Mutating a minibinder against a DUF2383 domain-containing protein from Bacteroidota

Target sequence: MSKSNSNIALMEKLLTHLKNTKLHYLKAADHANRSERKRFFNQQAMLRNRFFQEILSELQNLGIEFDDLIISRFNFDQLLISSIDTLKLPAVEKCLEADKVLLEHYETLLDDSFKKEKFLQHKSSIEVAIEQNMVLSMHYQKKNINL

Starting binder sequence: MLTVEEFAKKIEEKNKEYKKAKSDKERLNIELEAAEIAEEFLEEHGLKALVKEIKEEIKEIRKRLQ

Predicted structure:
């Protein structure tokens, strides 16, 4: 399999994970009670959307049309992801899990033979978000202990 | 107001209709119906950020139906 075809497949997987992560951040924003947390989650959702568009632009520069990508199909499962979850799990933990999956995919894409500065910046932004979500997760645990 | 279980069942029914559809126009109409059910569900539960997202999807589906 050519290296170019392998990178295309990895970028297609990134599109799916970026959209799913965006939805997790939008859900977290809807559940956040504090305005600064709601703003943080909405900003992270906007970043994942920007990263999605930049990966899509790269695929289009390689001659891959949007309509030929799996992400262009209507996705009933993503409709269900965007709905209210009956579980009252901390939304921060779901965002953290999703960002860790994204980071793994970026690390696989960004090897020595494919190092695009723009995507390295995506990876760096996701690493910062993971650190911030870890801090937020510990804060929520402390509040629950003091019930 | 729909429960999460009732919503999931309605979306699953639309998915079954989608698999049986015989034309692209029929599939687009089923997509629109599913997205509109989701919009109403999200609005009823006050999920403003998710409502904003689904409205953009509805806008795109309607463009394709023109």
């Amino acid at each position: 399999m050519s290296k170019s075809n392998s990178n295309i497949a990895l970028m297609e997987k990134l599109l799916t994970h970026l959209k799913n992560t965006k939805l997790h951040y939008l859900k977290a924003a809807d559940h956040a009670n504090r305005s600064e947390r709601k703003r943080f989650f909405n900003q992270q959702a906007m970043l994942r959307n920007r990263f999605f568009q930049e990966i899509l632009s790269e695929l289009q520069n390689l001659g891959i049309e949007f309509d030929d990508l799996i992400i262009s199909r209507f996705n009933f499962d993503q409709l269900l992801i965007s709905s209210i979850d009956t579980l009252k799990l901390p939304a921060v933990e779901k965002c953290l899990e999703a960002d860790k999956v994204l980071l793994e995919h970026y690390e696989t894409l960004l090897d020595d033979s494919f190092k695009k500065e723009k995507f390295l910046q995506h990876k760096s932004s996701i690493e910062v978000a993971i650190e911030q979500n870890m801090v937020l997760s510990m804060h929520y645990q402390k509040k629950n202990i003091n019930l | 107001m729909l429960t999460v279980e009732e919503f999931a069942k309605k979306i699953e029914e639309k998915n079954k209709e989608y698999k049986k559809a015989k034309s692209d126009k029929e599939r687009l109409n089923i997509e629109l119906e599913a997205a509109e059910i989701a919009e109403e569900f999200l609005e009823e539960h006050g999920l403003k950020a998710l409502v904003k997202e689904i409205k953009e999807e509805i806008k795109e589906i309607r463009k394709r139906l023109q």

Every structure and every effect on binding described here comes from a computer model's assessment of the interface, and none has been measured.

1. The starting binder is the first template, and it receives two mutations, K48D and E53H. K48, on the binder's third helix, makes a backbone hydrogen bond to target D30, while E53 forms a salt bridge with target K22 and rests against L26. The variant ranks better and becomes the template. D48 keeps the backbone bond, and H53 gives up the salt bridge to lie against target L23 and L26. A ring may suit these leucines better than a carboxylate, although either mutation could account for the gain.

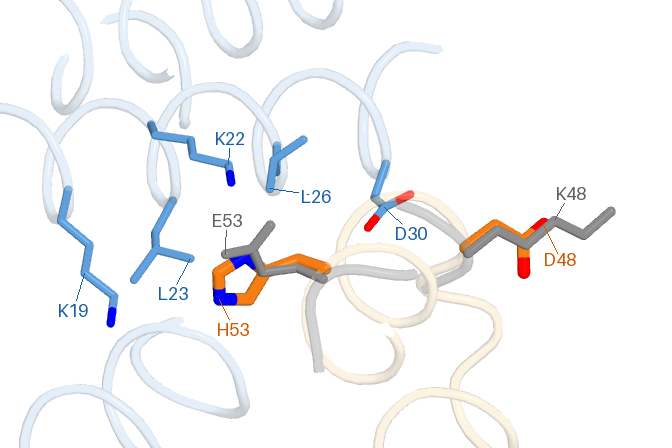
E53H and K48D beside target K19, K22, L23, L26 and D30, with old side chains in gray, new ones in orange and target residues in blue. Throughout, dashed lines are the polar contacts of just the one model drawn; the text follows the consensus of the predictions, so the two can differ.

2. R64V replaces an arginine near the end of the third helix that only grazes target D67 and S72. The variant ranks far worse and is set aside. The model can no longer place the binder with confidence. Such slight contacts do not explain so large a loss, though valine's poor helix propensity may contribute.

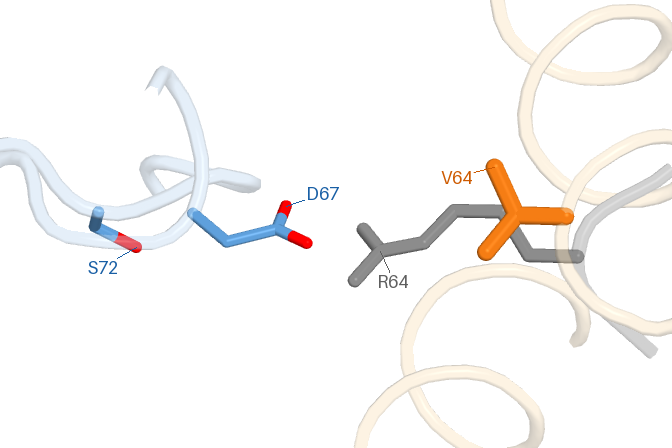
R64V with target D67 and S72.

3. F7I and A49D are made together. F7, on the first helix, lies against target L80, S83 and I84; A49, on the third, touches L26 and hydrogen-bonds to D30 through its backbone. The pair is predicted to be strongly deleterious and is dropped. No reliable binding arrangement emerges. Isoleucine may fill the space of the ring poorly, or the new aspartate may repel target D30, and this variant cannot separate the two.

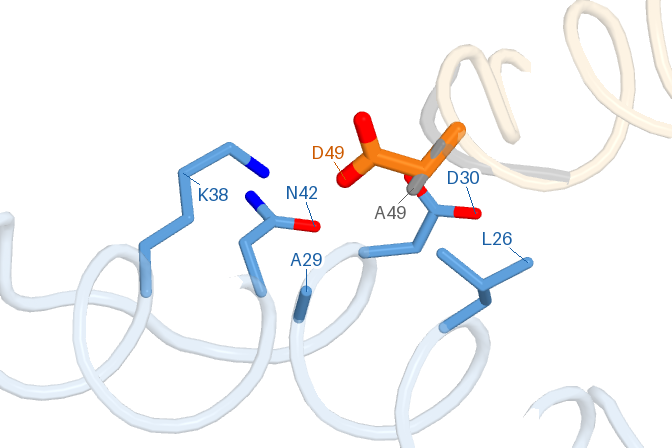
A49D among target L26, A29, D30, K38 and N42.

4. The next variant combines F41M, at a second-helix residue that touches target S83, with D48H, at a residue whose backbone bonds to target D30. It ranks about level with the template, which is retained. M41 has no steady contact with the target, and H48 preserves the backbone bond. Lysine, aspartate and histidine have now all made that bond, as expected of an interaction that uses the main chain.

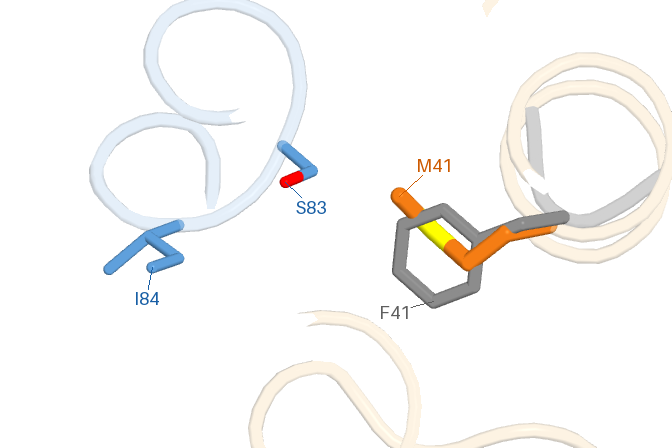
F41M next to target S83 and I84.

5. L42T puts a smaller, more polar residue in place of a second-helix leucine that leans on target S83. The predicted effect is neutral, so leucine stays. T42 merely brushes target S82, which suggests that this template does not depend on the full reach of leucine.

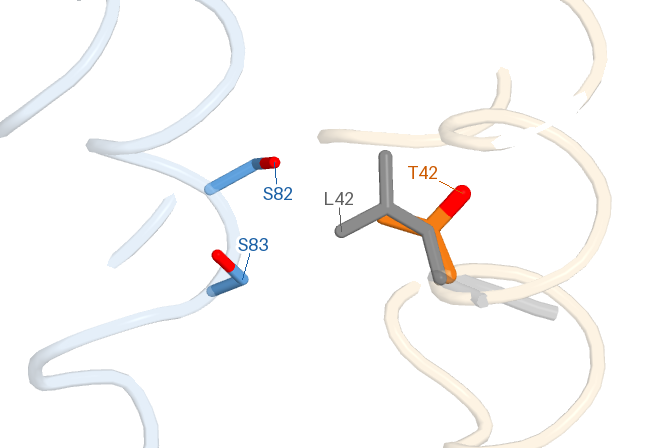
L42T with target S82 and S83.

6. E31K reverses the charge of a second-helix residue lying against F74, in a loop of the target. By the model, this variant is less likely to bind, and it is discarded. K31 makes only glancing contact with target R73 and F74. Weaker packing on the ring and a positive charge near the arginine are both plausible causes.

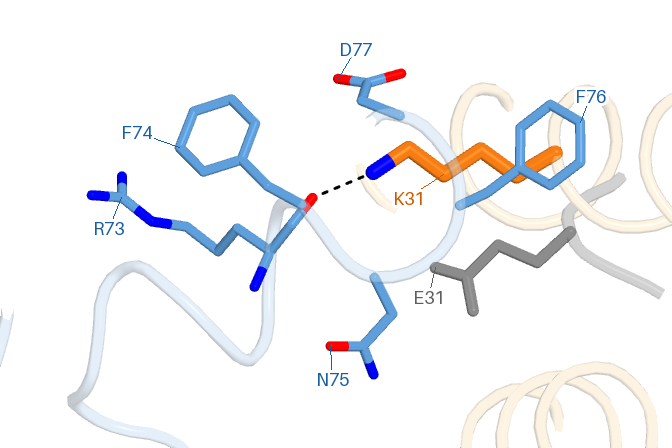
E31K beside target R73, F74, N75, F76 and D77.

7. E57R reverses a charge on the third helix, where E57 forms a salt bridge with target K19. The modelled interface deteriorates, and the template keeps its glutamate. R57 just reaches target S72 and F74, while binder I11 loses contact with target L79 and binder L50 with target S82. Replacing an attraction to K19 with a like charge may unsettle the wider fit.

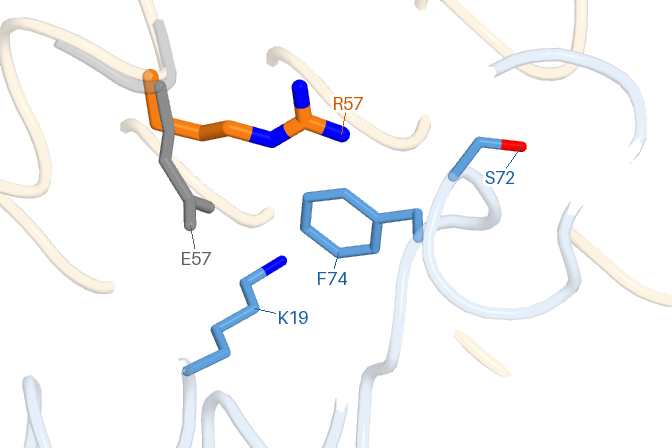
E57R with target K19, S72 and F74.

8. Y18E exchanges a first-helix tyrosine, which rests on target F76, for an acid. The variant is about as likely to bind, by the model, and is not adopted. E18 still touches F76. Binder A35 gains contact with target F74, and binder R27 comes up against target R73 despite their like charges. An aromatic ring appears dispensable at position 18.

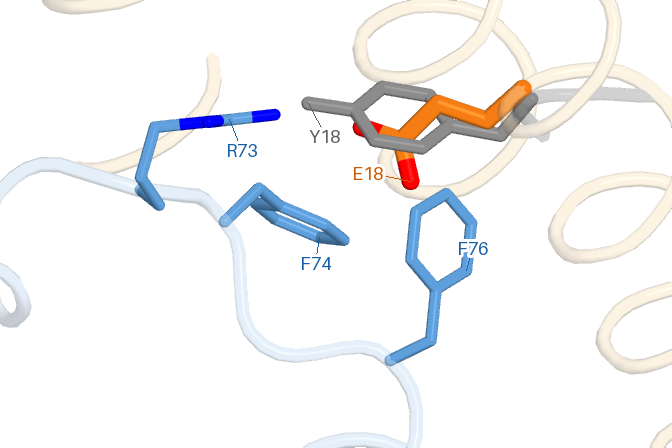
Y18E near target R73, F74 and F76.

9. A8M lengthens a first-helix residue that scarcely reaches target L80 and I84. The ranking hardly moves, and the template is unchanged. M8 does settle against L80, so an added hydrophobic contact need not bring a predicted benefit.

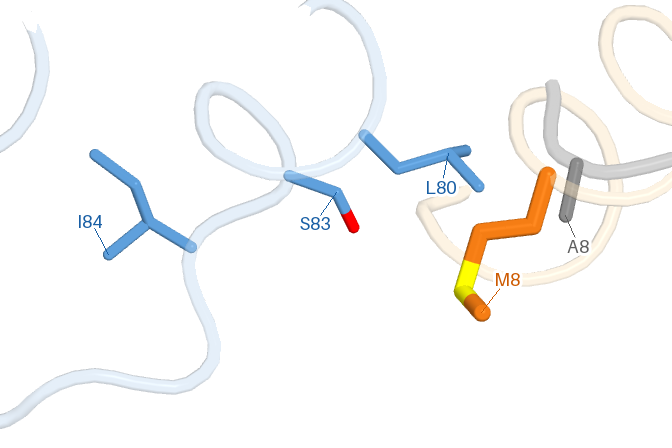
A8M facing target L80, S83 and I84.

10. L50S shortens a leucine near the start of the third helix that packs against target L26, K27 and S82 and makes a backbone hydrogen bond to D30. The mutation is predicted to be beneficial and is carried forward. S50 loses the packing but keeps the backbone bond and adds a side-chain hydrogen bond to D30. Elsewhere, binder A8 meets target L80, and binder K14 and I30 meet target F76, while the contact of I11 with target L79 and the salt bridge of E57 with target K19 disappear. The small hydroxyl residue probably both satisfies the aspartate and lets the binder seat differently. Losing the salt bridge is evidently tolerable in this arrangement.

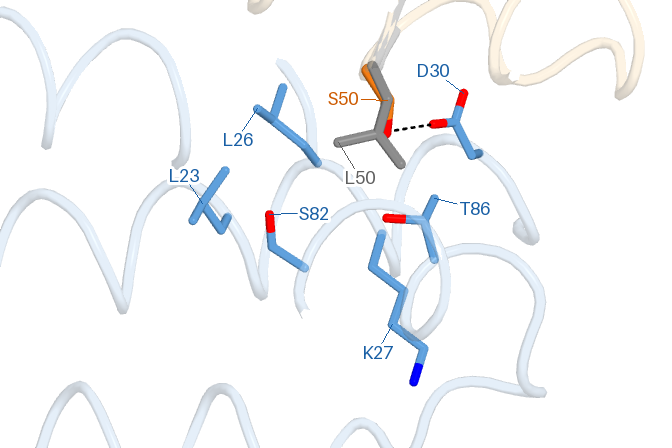
L50S among target L23, L26, K27, D30, S82 and T86.

11. D48P alters the first residue of the third helix, whose backbone still bonds to target D30. The modelled interface improves, and this variant becomes the template. P48 has no amide hydrogen to donate and is left with only a faint contact to D30, so the contacts alone do not explain the gain. Proline often suits the start of a helix and may steady the neighbouring A49 and S50 against D30. Removing a negative charge seems a less complete explanation, since the variant with H48 showed no gain.

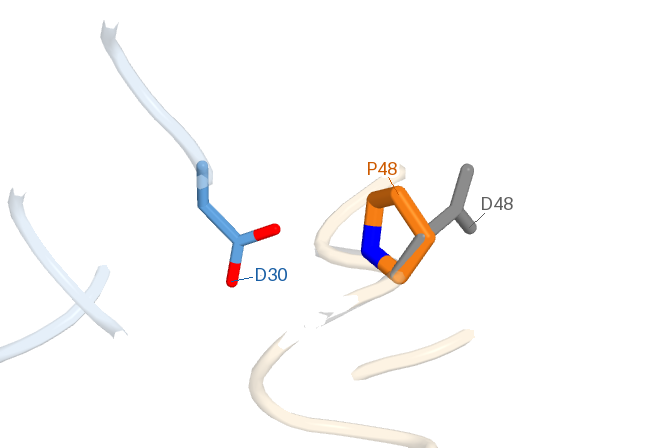
D48P next to target D30.

12. S50L restores leucine in the proline-containing template, where S50 bonds to target D30 through both backbone and side chain. The variant is inferior by the score, so serine remains. L50 recovers its packing on target L26, K27 and S82 but has only the backbone bond to D30. Binder A8, I30 and F41 lose their contacts with target L80, F76 and L87, respectively. Serine is thus preferred in two backgrounds, supporting the idea that its hydrogen bond and small size matter more than leucine's local packing.

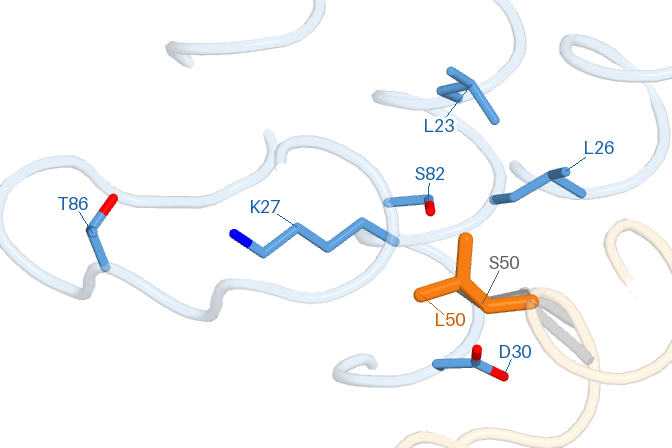
S50L with target L23, L26, K27, D30, S82 and T86.

13. F7H is paired with A49N. In the template, F7 lies against target L80, S83 and I84, and A49 makes its backbone bond to D30. The variant is much less likely to bind, by the model, and is not kept. H7 hydrogen-bonds to S83 but leaves L80 and I84. N49 retains the backbone bond, touches target A29 and D30, and adds hydrogen bonds to D30 and N42, while binder A34 parts from target F74. The new polar bonds seem a poor exchange for hydrophobic packing, though neither mutation can be blamed individually.

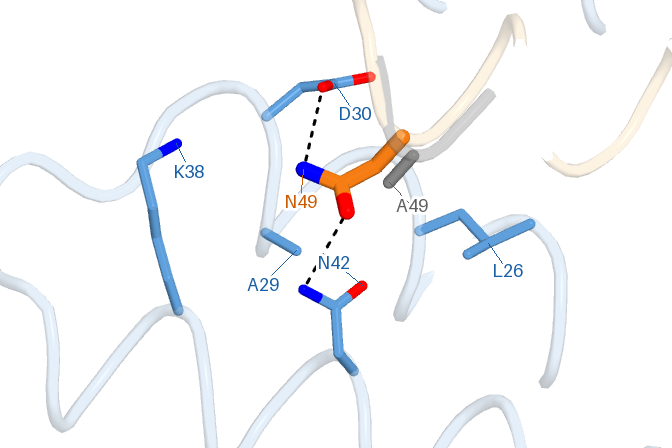
A49N beside target L26, A29, D30, K38 and N42.

14. F7Y and H53F each substitute one ring for another. F7 has its contacts with target L80, S83 and I84, while H53 now hydrogen-bonds to target K22 and packs against K22, L23 and L26. The combination ranks far worse, leaving the template in place. Y7 bonds to target S83 and the backbone of L79 but, like H7, loses L80 and I84. F53 touches target K19, L23 and L26 and cannot make the bond to K22. Binder I30 and L47 also separate from target F76 and T86, respectively. Either mutation may be responsible, but all three variants lacking F7 have fared very poorly.

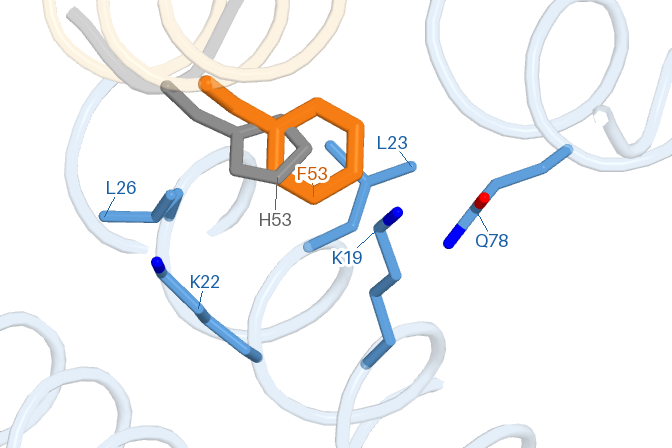
H53F among target K19, K22, L23, L26 and Q78.

15. K55E reverses the charge of a third-helix residue with no steady target contact. The mutation is predicted to be neutral and is not retained. E55 likewise stays clear of the target, which probably explains why its charge matters little.

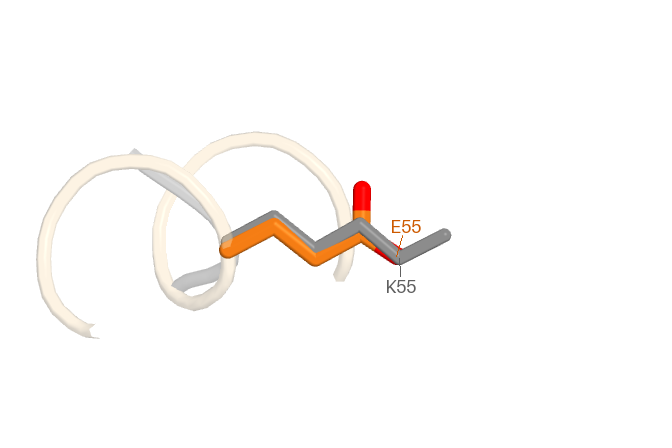
K55E, with no target residue close enough to be drawn.

16. F41T replaces the second-helix phenylalanine, which in this template spans target S83 and L87. The modelled interface deteriorates sharply, and F41 is kept. T41 touches target I84 instead. Binder I11 regains target L79, but binder A8, I30 and A34 lose their contacts with target L80, F76 and F74, respectively. Since methionine was tolerated in an earlier double mutant, a large nonpolar side chain may be needed here to support the binder's shape as well as to touch the target.

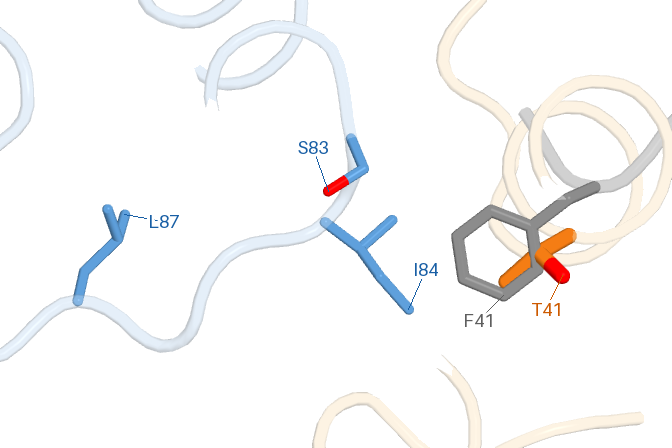
F41T with target S83, I84 and L87.

17. L42A trims the adjacent leucine, now in contact with target S83 and T86. The variant ranks worse and is dropped. A42 makes no lasting contact with the target. Threonine was neutral in an earlier template, so alanine may simply be too small, or the position may matter more now that it reaches T86.

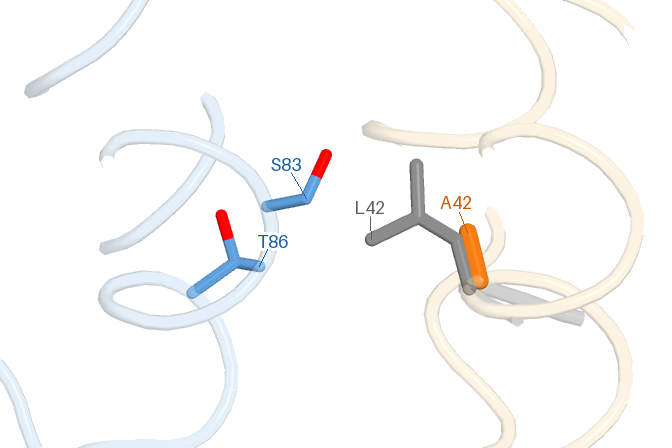
L42A facing target S83 and T86.

18. A8I enlarges the first-helix alanine, which now rests on target L80. By the score the variant is neither superior nor inferior, and alanine stays. I8 reaches both L80 and I84, while binder I30 loses target F76. As with methionine, the site seems to accept extra bulk without rewarding it.

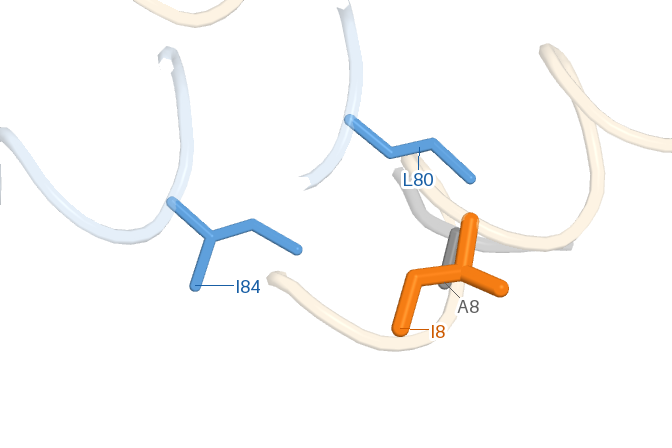
A8I against target L80 and I84.

19. I30A shortens a second-helix isoleucine that packs against target F76. The ranking is essentially unchanged, and so is the template. A30 barely reaches F76, but several other binder residues surround that ring in the template and may make this contact redundant.

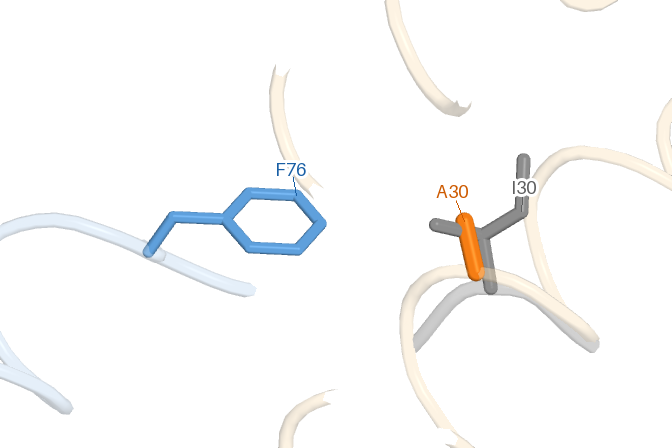
I30A beside target F76.

The best design is the template established in variant 11, which differs from the start by K48P, L50S and E53H. It ranks far better than the starting binder, and its interface is predicted with confidence.

Final binder sequence: MLTVEEFAKKIEEKNKEYKKAKSDKERLNIELEAAEIAEEFLEEHGLPASVKHIKEEIKEIRKRLQ

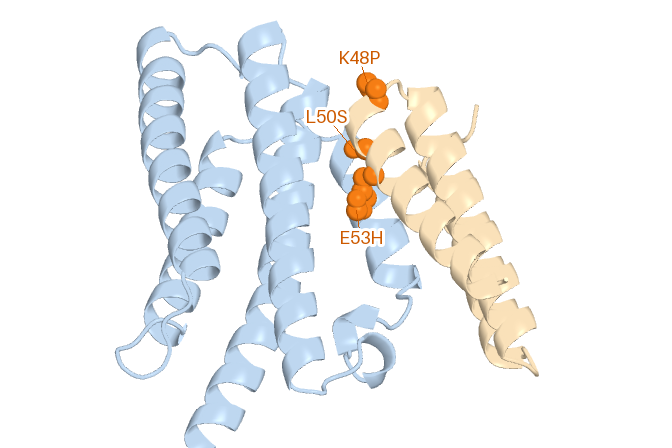
The final complex, with the target in pale blue, the binder in pale orange and the side chains that differ from the start as orange spheres.

The predictions favor a binder that covers the target's largely hydrophobic stretch from F74 to L87 and anchors a helix end on target D30. At that anchor, they favor proline at binder position 48, backbone hydrogen bonds from positions 49 and 50, and serine rather than leucine at 50. Histidine at 53 appears well suited to lie on target L23 and L26 while bonding to K22, although it was never tested alone.

Along the hydrophobic stretch, the model favors a large nonpolar residue at binder position 41, against target S83 and L87, and more than alanine at 42, against S83 and T86. Phenylalanine at 7, covering target L80, S83 and I84, and alanine at 49 are the safer choices, with the caveat that their replacements all came in double mutants. Binder positions 8, 18, 30 and 55 tolerate the substitutions tried.

The predictions argue against positive residues at binder positions 31 and 57, near target R73 and K19, and against replacing R64 with valine, for reasons the contacts leave unclear. They also caution against adding contacts for their own sake: extra bulk at position 8 brings no predicted gain, and variants that exchange the hydrophobic packing of F7 for hydrogen bonds rank far worse.